# Minibinder substitutions against a putative pre-16S rRNA nuclease

The target was a putative pre-16S rRNA nuclease from Eubacteriales.

Target sequence: MKIAGLDVGQARIGIAISDEMEILASSVESYHCKGDIETDARAVSEKLIELGAQKIVIGLPKNMNGTEGPAAEKCRAFGEMLGKFLDIEQVYSDERLTTVQAQRTLIGANVSRKKRKNVVDKLAAQLILQNYLDAQGVMR

Starting binder: QSREEIAEMTLAIIEGLNITLSKLYNEGKKAKDEGDDERFEYLFSIIRELKEELKANIREFLALQ

All structures here were computed, and each gain, loss or lack of change in binding was a prediction, not a measurement.

## Helix 1 contacts

The first variant carried N18H, and its predicted affinity fell relative to the starting design. N18, in the binder's first helix, had formed a hydrogen bond with target Q126, whereas histidine only grazed that residue. The bulkier ring probably could not place a donor or acceptor where the small amide had. The starting design was kept.

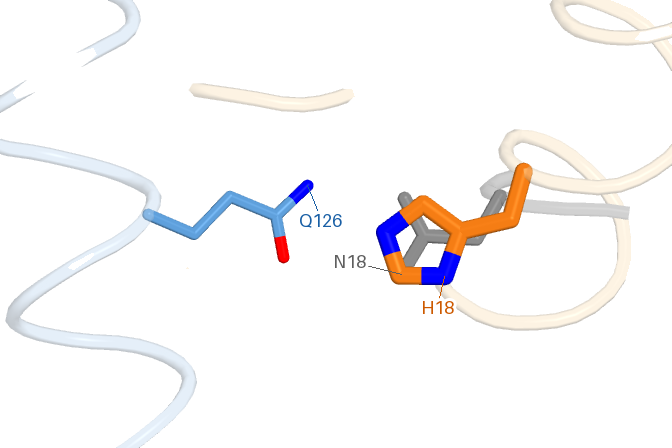
N18H beside target Q126, with the old side chain in gray, the new one in orange and the target in blue. Throughout, dashed lines are the polar contacts of just the one model drawn; the description keeps to bonds found in a majority of the models.

With E4D and G28L together, both in helix 1, predicted affinity rose. E4 had formed salt bridges with target R113 and R116, and the shorter aspartate kept the one to R116. G28 had made no lasting contact, while leucine just reached M21 and I23 in a target loop. Elsewhere, binder K32 settled against target M21, K51 against Q130 and F61 against R116, although binder Y25 lost its packing with target I23.

Leucine favors a helix more than glycine does and may have steadied this end of the binder, but neither substitution was tested alone. Both were carried forward in what became the best design so far.

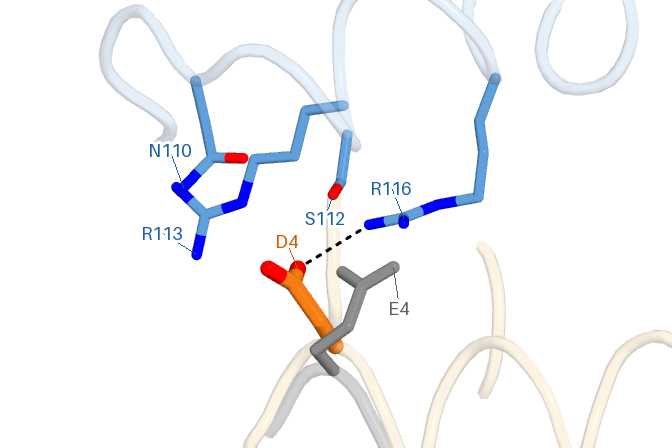
E4D near target N110, S112, R113 and R116.

## Helix 2 and the target's helical surface

The K55Y variant was expected to be a much weaker binder than the best design so far. K55, in helix 2, had lain against target L127 and Q130 and formed a salt bridge with D134. Tyrosine kept that packing and added hydrogen bonds to target Q126, Q130 and the backbone of A25, but it had no charge to offer D134. Binder K51 also lost its hydrogen bond to the backbone of target I23, and binder F44 moved from I23 to M139. The new hydrogen bonds apparently did not repay the lost charge pair and the disturbance nearby, so K55 stayed.

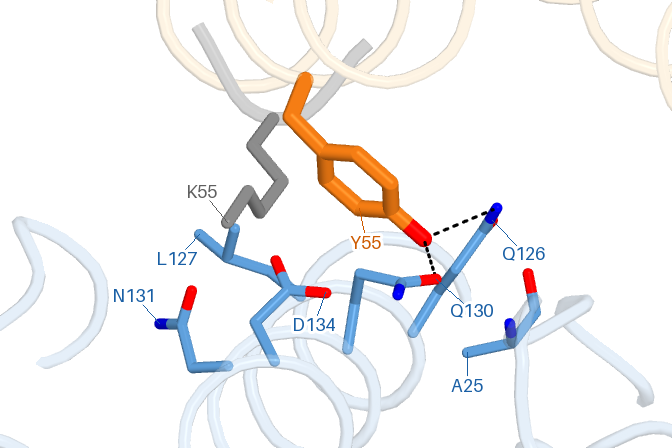
K55Y among target A25, Q126, L127, Q130, N131 and D134.

Predicted affinity fell sharply when R3H, L54A and L62F were combined, and the variant was dropped. No reliable bound arrangement emerged, so the new contacts could not be read. Beforehand, binder R3 had sat near the like-charged target R113, L54 had brushed target Q126, and L62 had nestled against target V100, V120 and A124. Phenylalanine may have been too large for that nonpolar site, or alanine may have weakened the binder's own packing, but the cause could not be assigned.

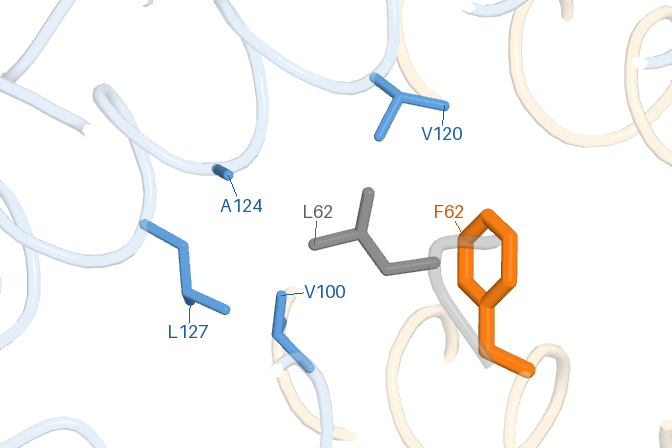
L62F, with the variant overlaid on the earlier design's pose, near target V100, V120, A124 and L127.

## Positions around the interface

E49G and E60M, both in helix 2, gave a variant that was expected to bind more strongly. Neither position held a lasting contact with the target before or after, and the only gain was firmer packing of binder L28 on target M21. Removing the glutamates made the binder less negative, which might suit a site containing target D19, E20 and D134, but the contacts did not account for the result. Both substitutions joined the best design so far.

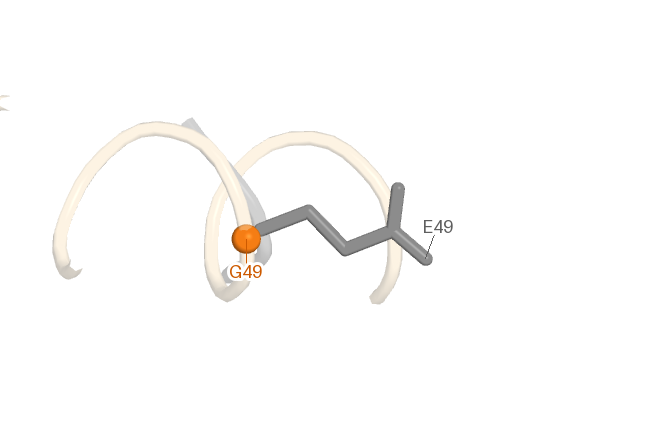
E49G, with no target residue close enough to be drawn.

The pair E8Q and L64D left predicted affinity essentially unchanged. Binder E8 had only skimmed target S112 and R116, and glutamine made no persistent contact. Near the end of helix 2, L64 had been clear of the target, and aspartate came just within reach of target Q103. Such marginal contacts seemed to matter little, and neither substitution was adopted.

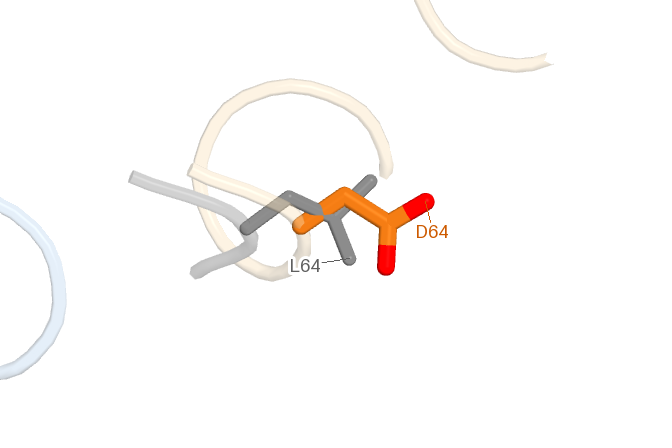
L64D, with no target residue near enough to show.

T20R, in helix 1, raised predicted affinity. Neither threonine nor arginine engaged the target in a sustained way. Binder F61 gained packing on target V120, while binder L28 loosened from target M21. The effect was presumably indirect, perhaps through arginine's greater preference for helices or its positive charge, and the contacts alone did not explain it. R20 became part of the best design so far.

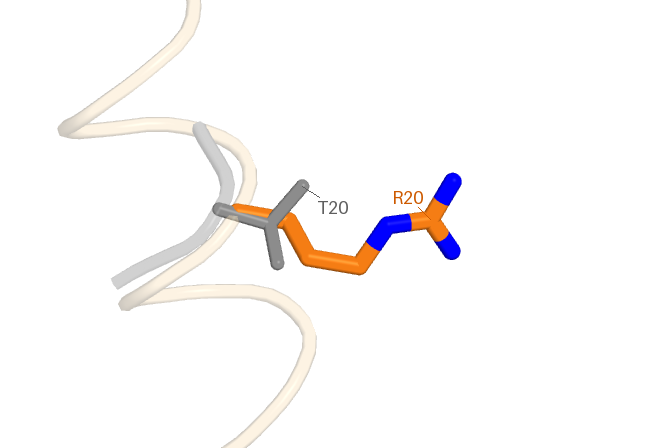
T20R, which had no target residue close enough to draw.

## The target loop from D19 to L24

A variant combining L21Q, Y25W and K51M was expected to be a far weaker binder. Glutamine at binder position 21 still rested on target L24, as leucine had. Tryptophan at 25 preserved tyrosine's hydrogen bond to target D19 and its packing on D19, M21 and L24.

The clearest change was at binder position 51. Lysine had donated a hydrogen bond to the backbone of target I23 and paired with D134. Methionine lay against I23, L24 and Q130 but could make neither polar interaction. That loss was a plausible cause, though a polar glutamine against target L24 or the larger ring at 25 could also have contributed. Binder E8 gained a salt bridge to target R116, but the variant was set aside.

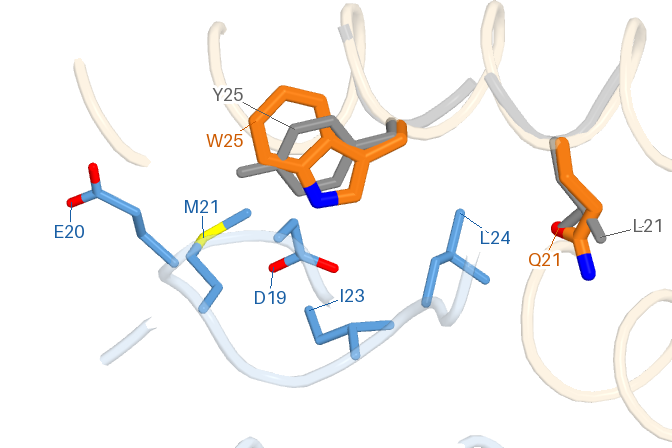
Y25W and L21Q along target D19, E20, M21, I23 and L24.

## The target's hydrophobic patch and its rim

Predicted affinity held about level with D4L and I58L. Leucine at binder position 4 gave up the salt bridge to target R116 and leaned on A109 instead. At 58, leucine covered the same target residues as isoleucine: L123, Q126 and L127. Binder L28 and L62 gained packing on target M21 and L127, respectively, while binder I14 came away from target L123. Unless opposing effects cancelled, position 58 accepted either aliphatic shape and the salt bridge at 4 was dispensable. The best design so far was unchanged.

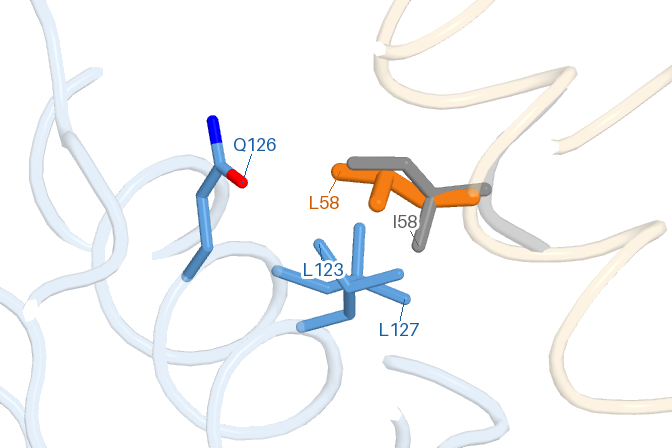
I58L against target L123, Q126 and L127.

N18L with Q65M brought a steep fall in predicted affinity. Leucine could not reproduce the hydrogen bond from binder N18 to target Q126 and made only glancing contact. At the binder's C terminus, methionine kept glutamine's contact with target V120 and added R116. Binder D4 also drew against R116, but packing was lost between binder L11 and target V119, I58 and Q126, and F61 and V120. The earlier N18H result made position 18 the likelier culprit, although Q65M could have added to the loss. Neither was kept.

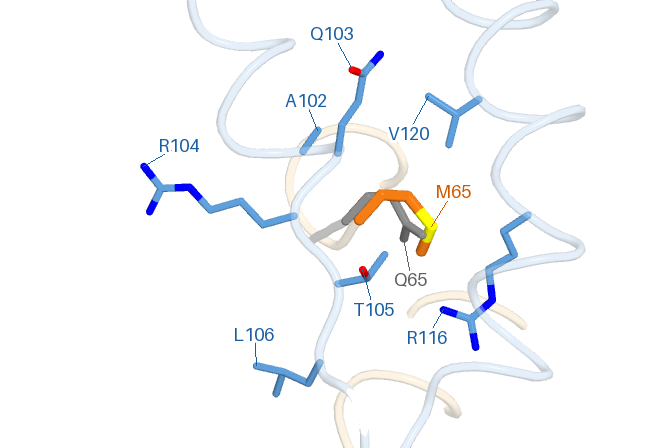
Q65M near target R116, V120 and the stretch from A102 to L106.

E15Q made no appreciable difference to predicted affinity. This helix 1 position had no stable target contact as either glutamate or glutamine, so its charge seemed unimportant. The result also showed that making the binder less negative did not always help. E15 was retained.

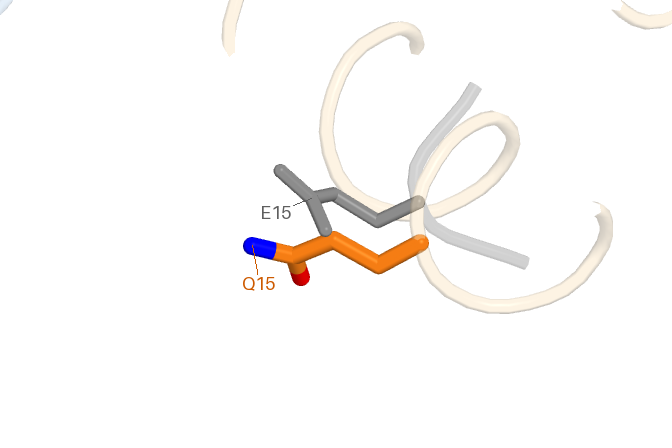
E15Q, with no target residue within drawing range.

On its own, L62E made the design a much weaker predicted binder. In the best design so far, L62 had fitted against target A102, V120 and A124. Glutamate only brushed A102, L123, A124 and L127. A carboxylate is costly to remove from water, and these nonpolar residues offered it no partner, which probably explained the fall. A new salt bridge from binder E8 to target R116 did not compensate, and leucine stayed.

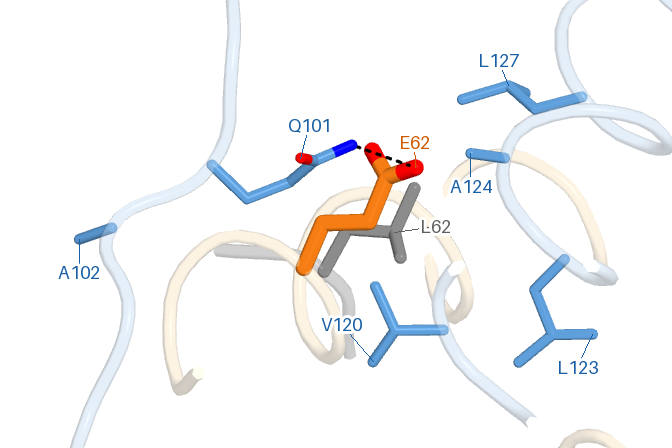
L62E among target Q101, A102, V120, L123, A124 and L127.

## The edges of the interface and the target loop

The variant with D4E, E15Q and Y42F was expected to bind about as strongly as the best design so far. Restoring glutamate at binder position 4 moved the salt bridge from target R116 to R113, suggesting that either arginine could serve. Binder positions 15 and 42 remained out of regular contact. Binder F44 picked up packing on target R140, and Q65 on I107, without evident benefit. None of these substitutions was carried forward.

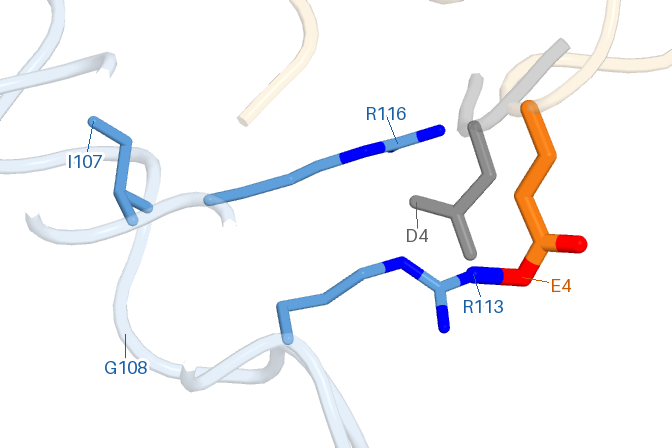
D4E near target I107, G108, R113 and R116.

L28N, K51Y and A63K together lowered predicted affinity greatly. The variant could not be placed on the target with confidence, leaving its contacts unknown. Binder L28 had only lightly touched target M21 and I23, and binder A63 had grazed target Q101. K51 had more to lose, with its hydrogen bond to the target I23 backbone, its salt bridge to D134 and its packing on L24 and Q130. Losing this lysine fitted the earlier result with K51M, but neither variant isolated it. The substitutions were discarded.

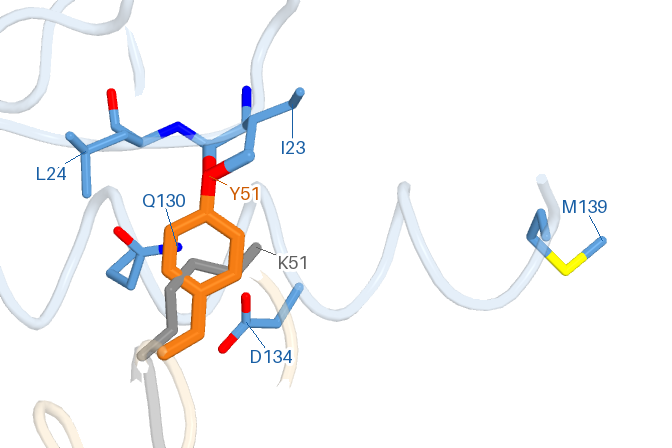
K51Y near target I23, L24, Q130, D134 and M139.

Predicted affinity rose with I6R, M9E and F44Y. Binder positions 6 and 9, in helix 1, made no lasting target contact with either set of side chains. In helix 2, F44 had rested on target M139, whereas tyrosine just touched I23. Binder L28 regained its packing on target M21. Charged residues at 6 and 9 may have suited their surroundings better than hydrophobic ones, but the contacts offered no clear explanation. This variant became the best design so far.

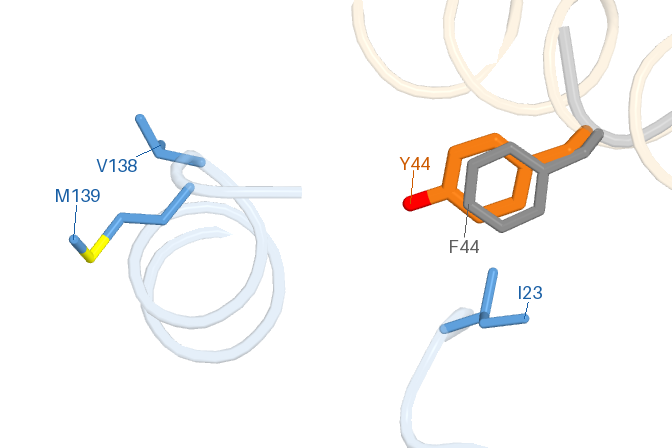
F44Y near target I23, V138 and M139.

Combining A7M, L21Y and R48K produced a large drop in predicted affinity. Methionine at binder position 7 pressed against target R116, which alanine had scarcely reached, and lysine at 48 lost arginine's faint contact with target R140. Tyrosine at 21 kept leucine's packing on target L24 and formed a hydrogen bond to D19.

Meanwhile, binder Y25 lost its own hydrogen bond to target D19, N18 lost its bond to target Q126, and K29 left target M21. The larger ring at 21 may have competed with Y25 and shifted helix 1, though the other substitutions could not be excluded. The variant was not kept.

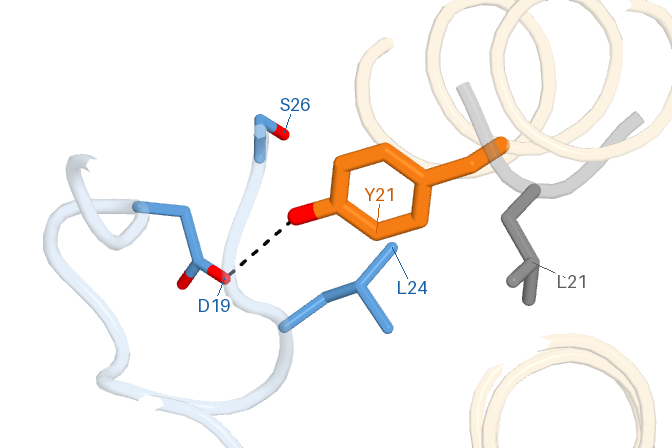
L21Y beside target D19, L24 and S26.

With K32Y and Y44F, predicted affinity stayed about the same. Tyrosine at binder position 32 lay on target M21 as lysine had, and phenylalanine at 44 sat more snugly on target I23 than tyrosine. Binder F40 gained contact with target M21 and K51 added packing on D134, while binder L28 slipped off M21. The reversal at 44 hinted that the tyrosine hydroxyl had not driven the earlier gain, although K32Y could have masked an effect. Neither substitution was adopted.

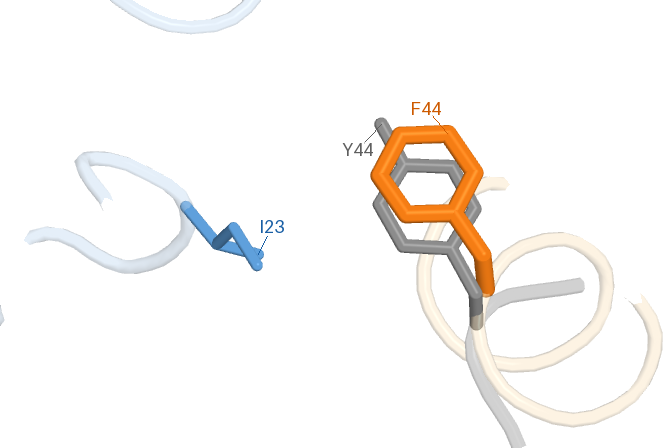
Y44F next to target I23.

## What the target wants from a binder

The best design overall carried E4D, I6R, M9E, T20R, G28L, F44Y, E49G and E60M. It was expected to be a much stronger binder than the starting design, and its interface was modelled with confidence.

Final binder: QSRDERAEETLAIIEGLNIRLSKLYNELKKAKDEGDDERFEYLYSIIRGLKEELKANIRMFLALQ

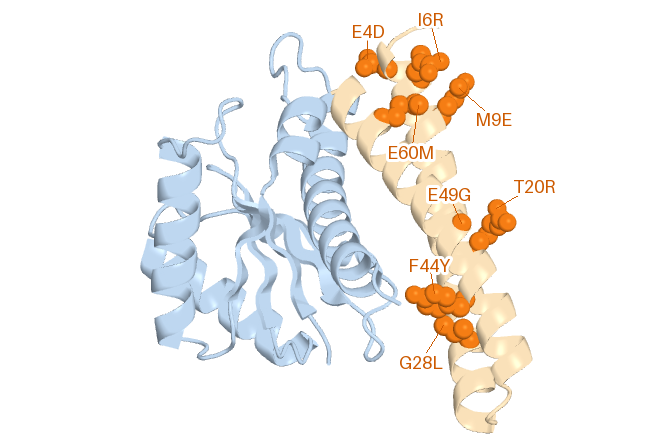
The whole final complex, with the target in pale blue, the binder in pale orange and side chains that differ from the start as orange spheres.

The predictions favored a hydrophobic center, with binder L11, I14, I58, F61 and L62 covering target V119, V120, L123, A124 and L127. Leucine appeared as acceptable as isoleucine at 58, while 62 needed to stay nonpolar.

Around that center, they favored asparagine at binder position 18 for target Q126, and lysines at 51 and 55 for target D134, with K51 also bonding to the I23 backbone. On the target loop, they favored keeping binder L21 against L24 and Y25 bonded to D19, with L28, K29 and K32 around target M21. The evidence for 21, 25 and 51 came only from combined substitutions. An acidic residue at binder position 4 complemented target R113 and R116 but seemed optional.

The predicted gains came largely from positions with little or no target contact, while the main contacts were left intact. The predictions argued against placing a charge in the hydrophobic patch, replacing the asparagine or the anchoring lysines, and adding bulky rings whose new hydrogen bonds come at the expense of existing ones.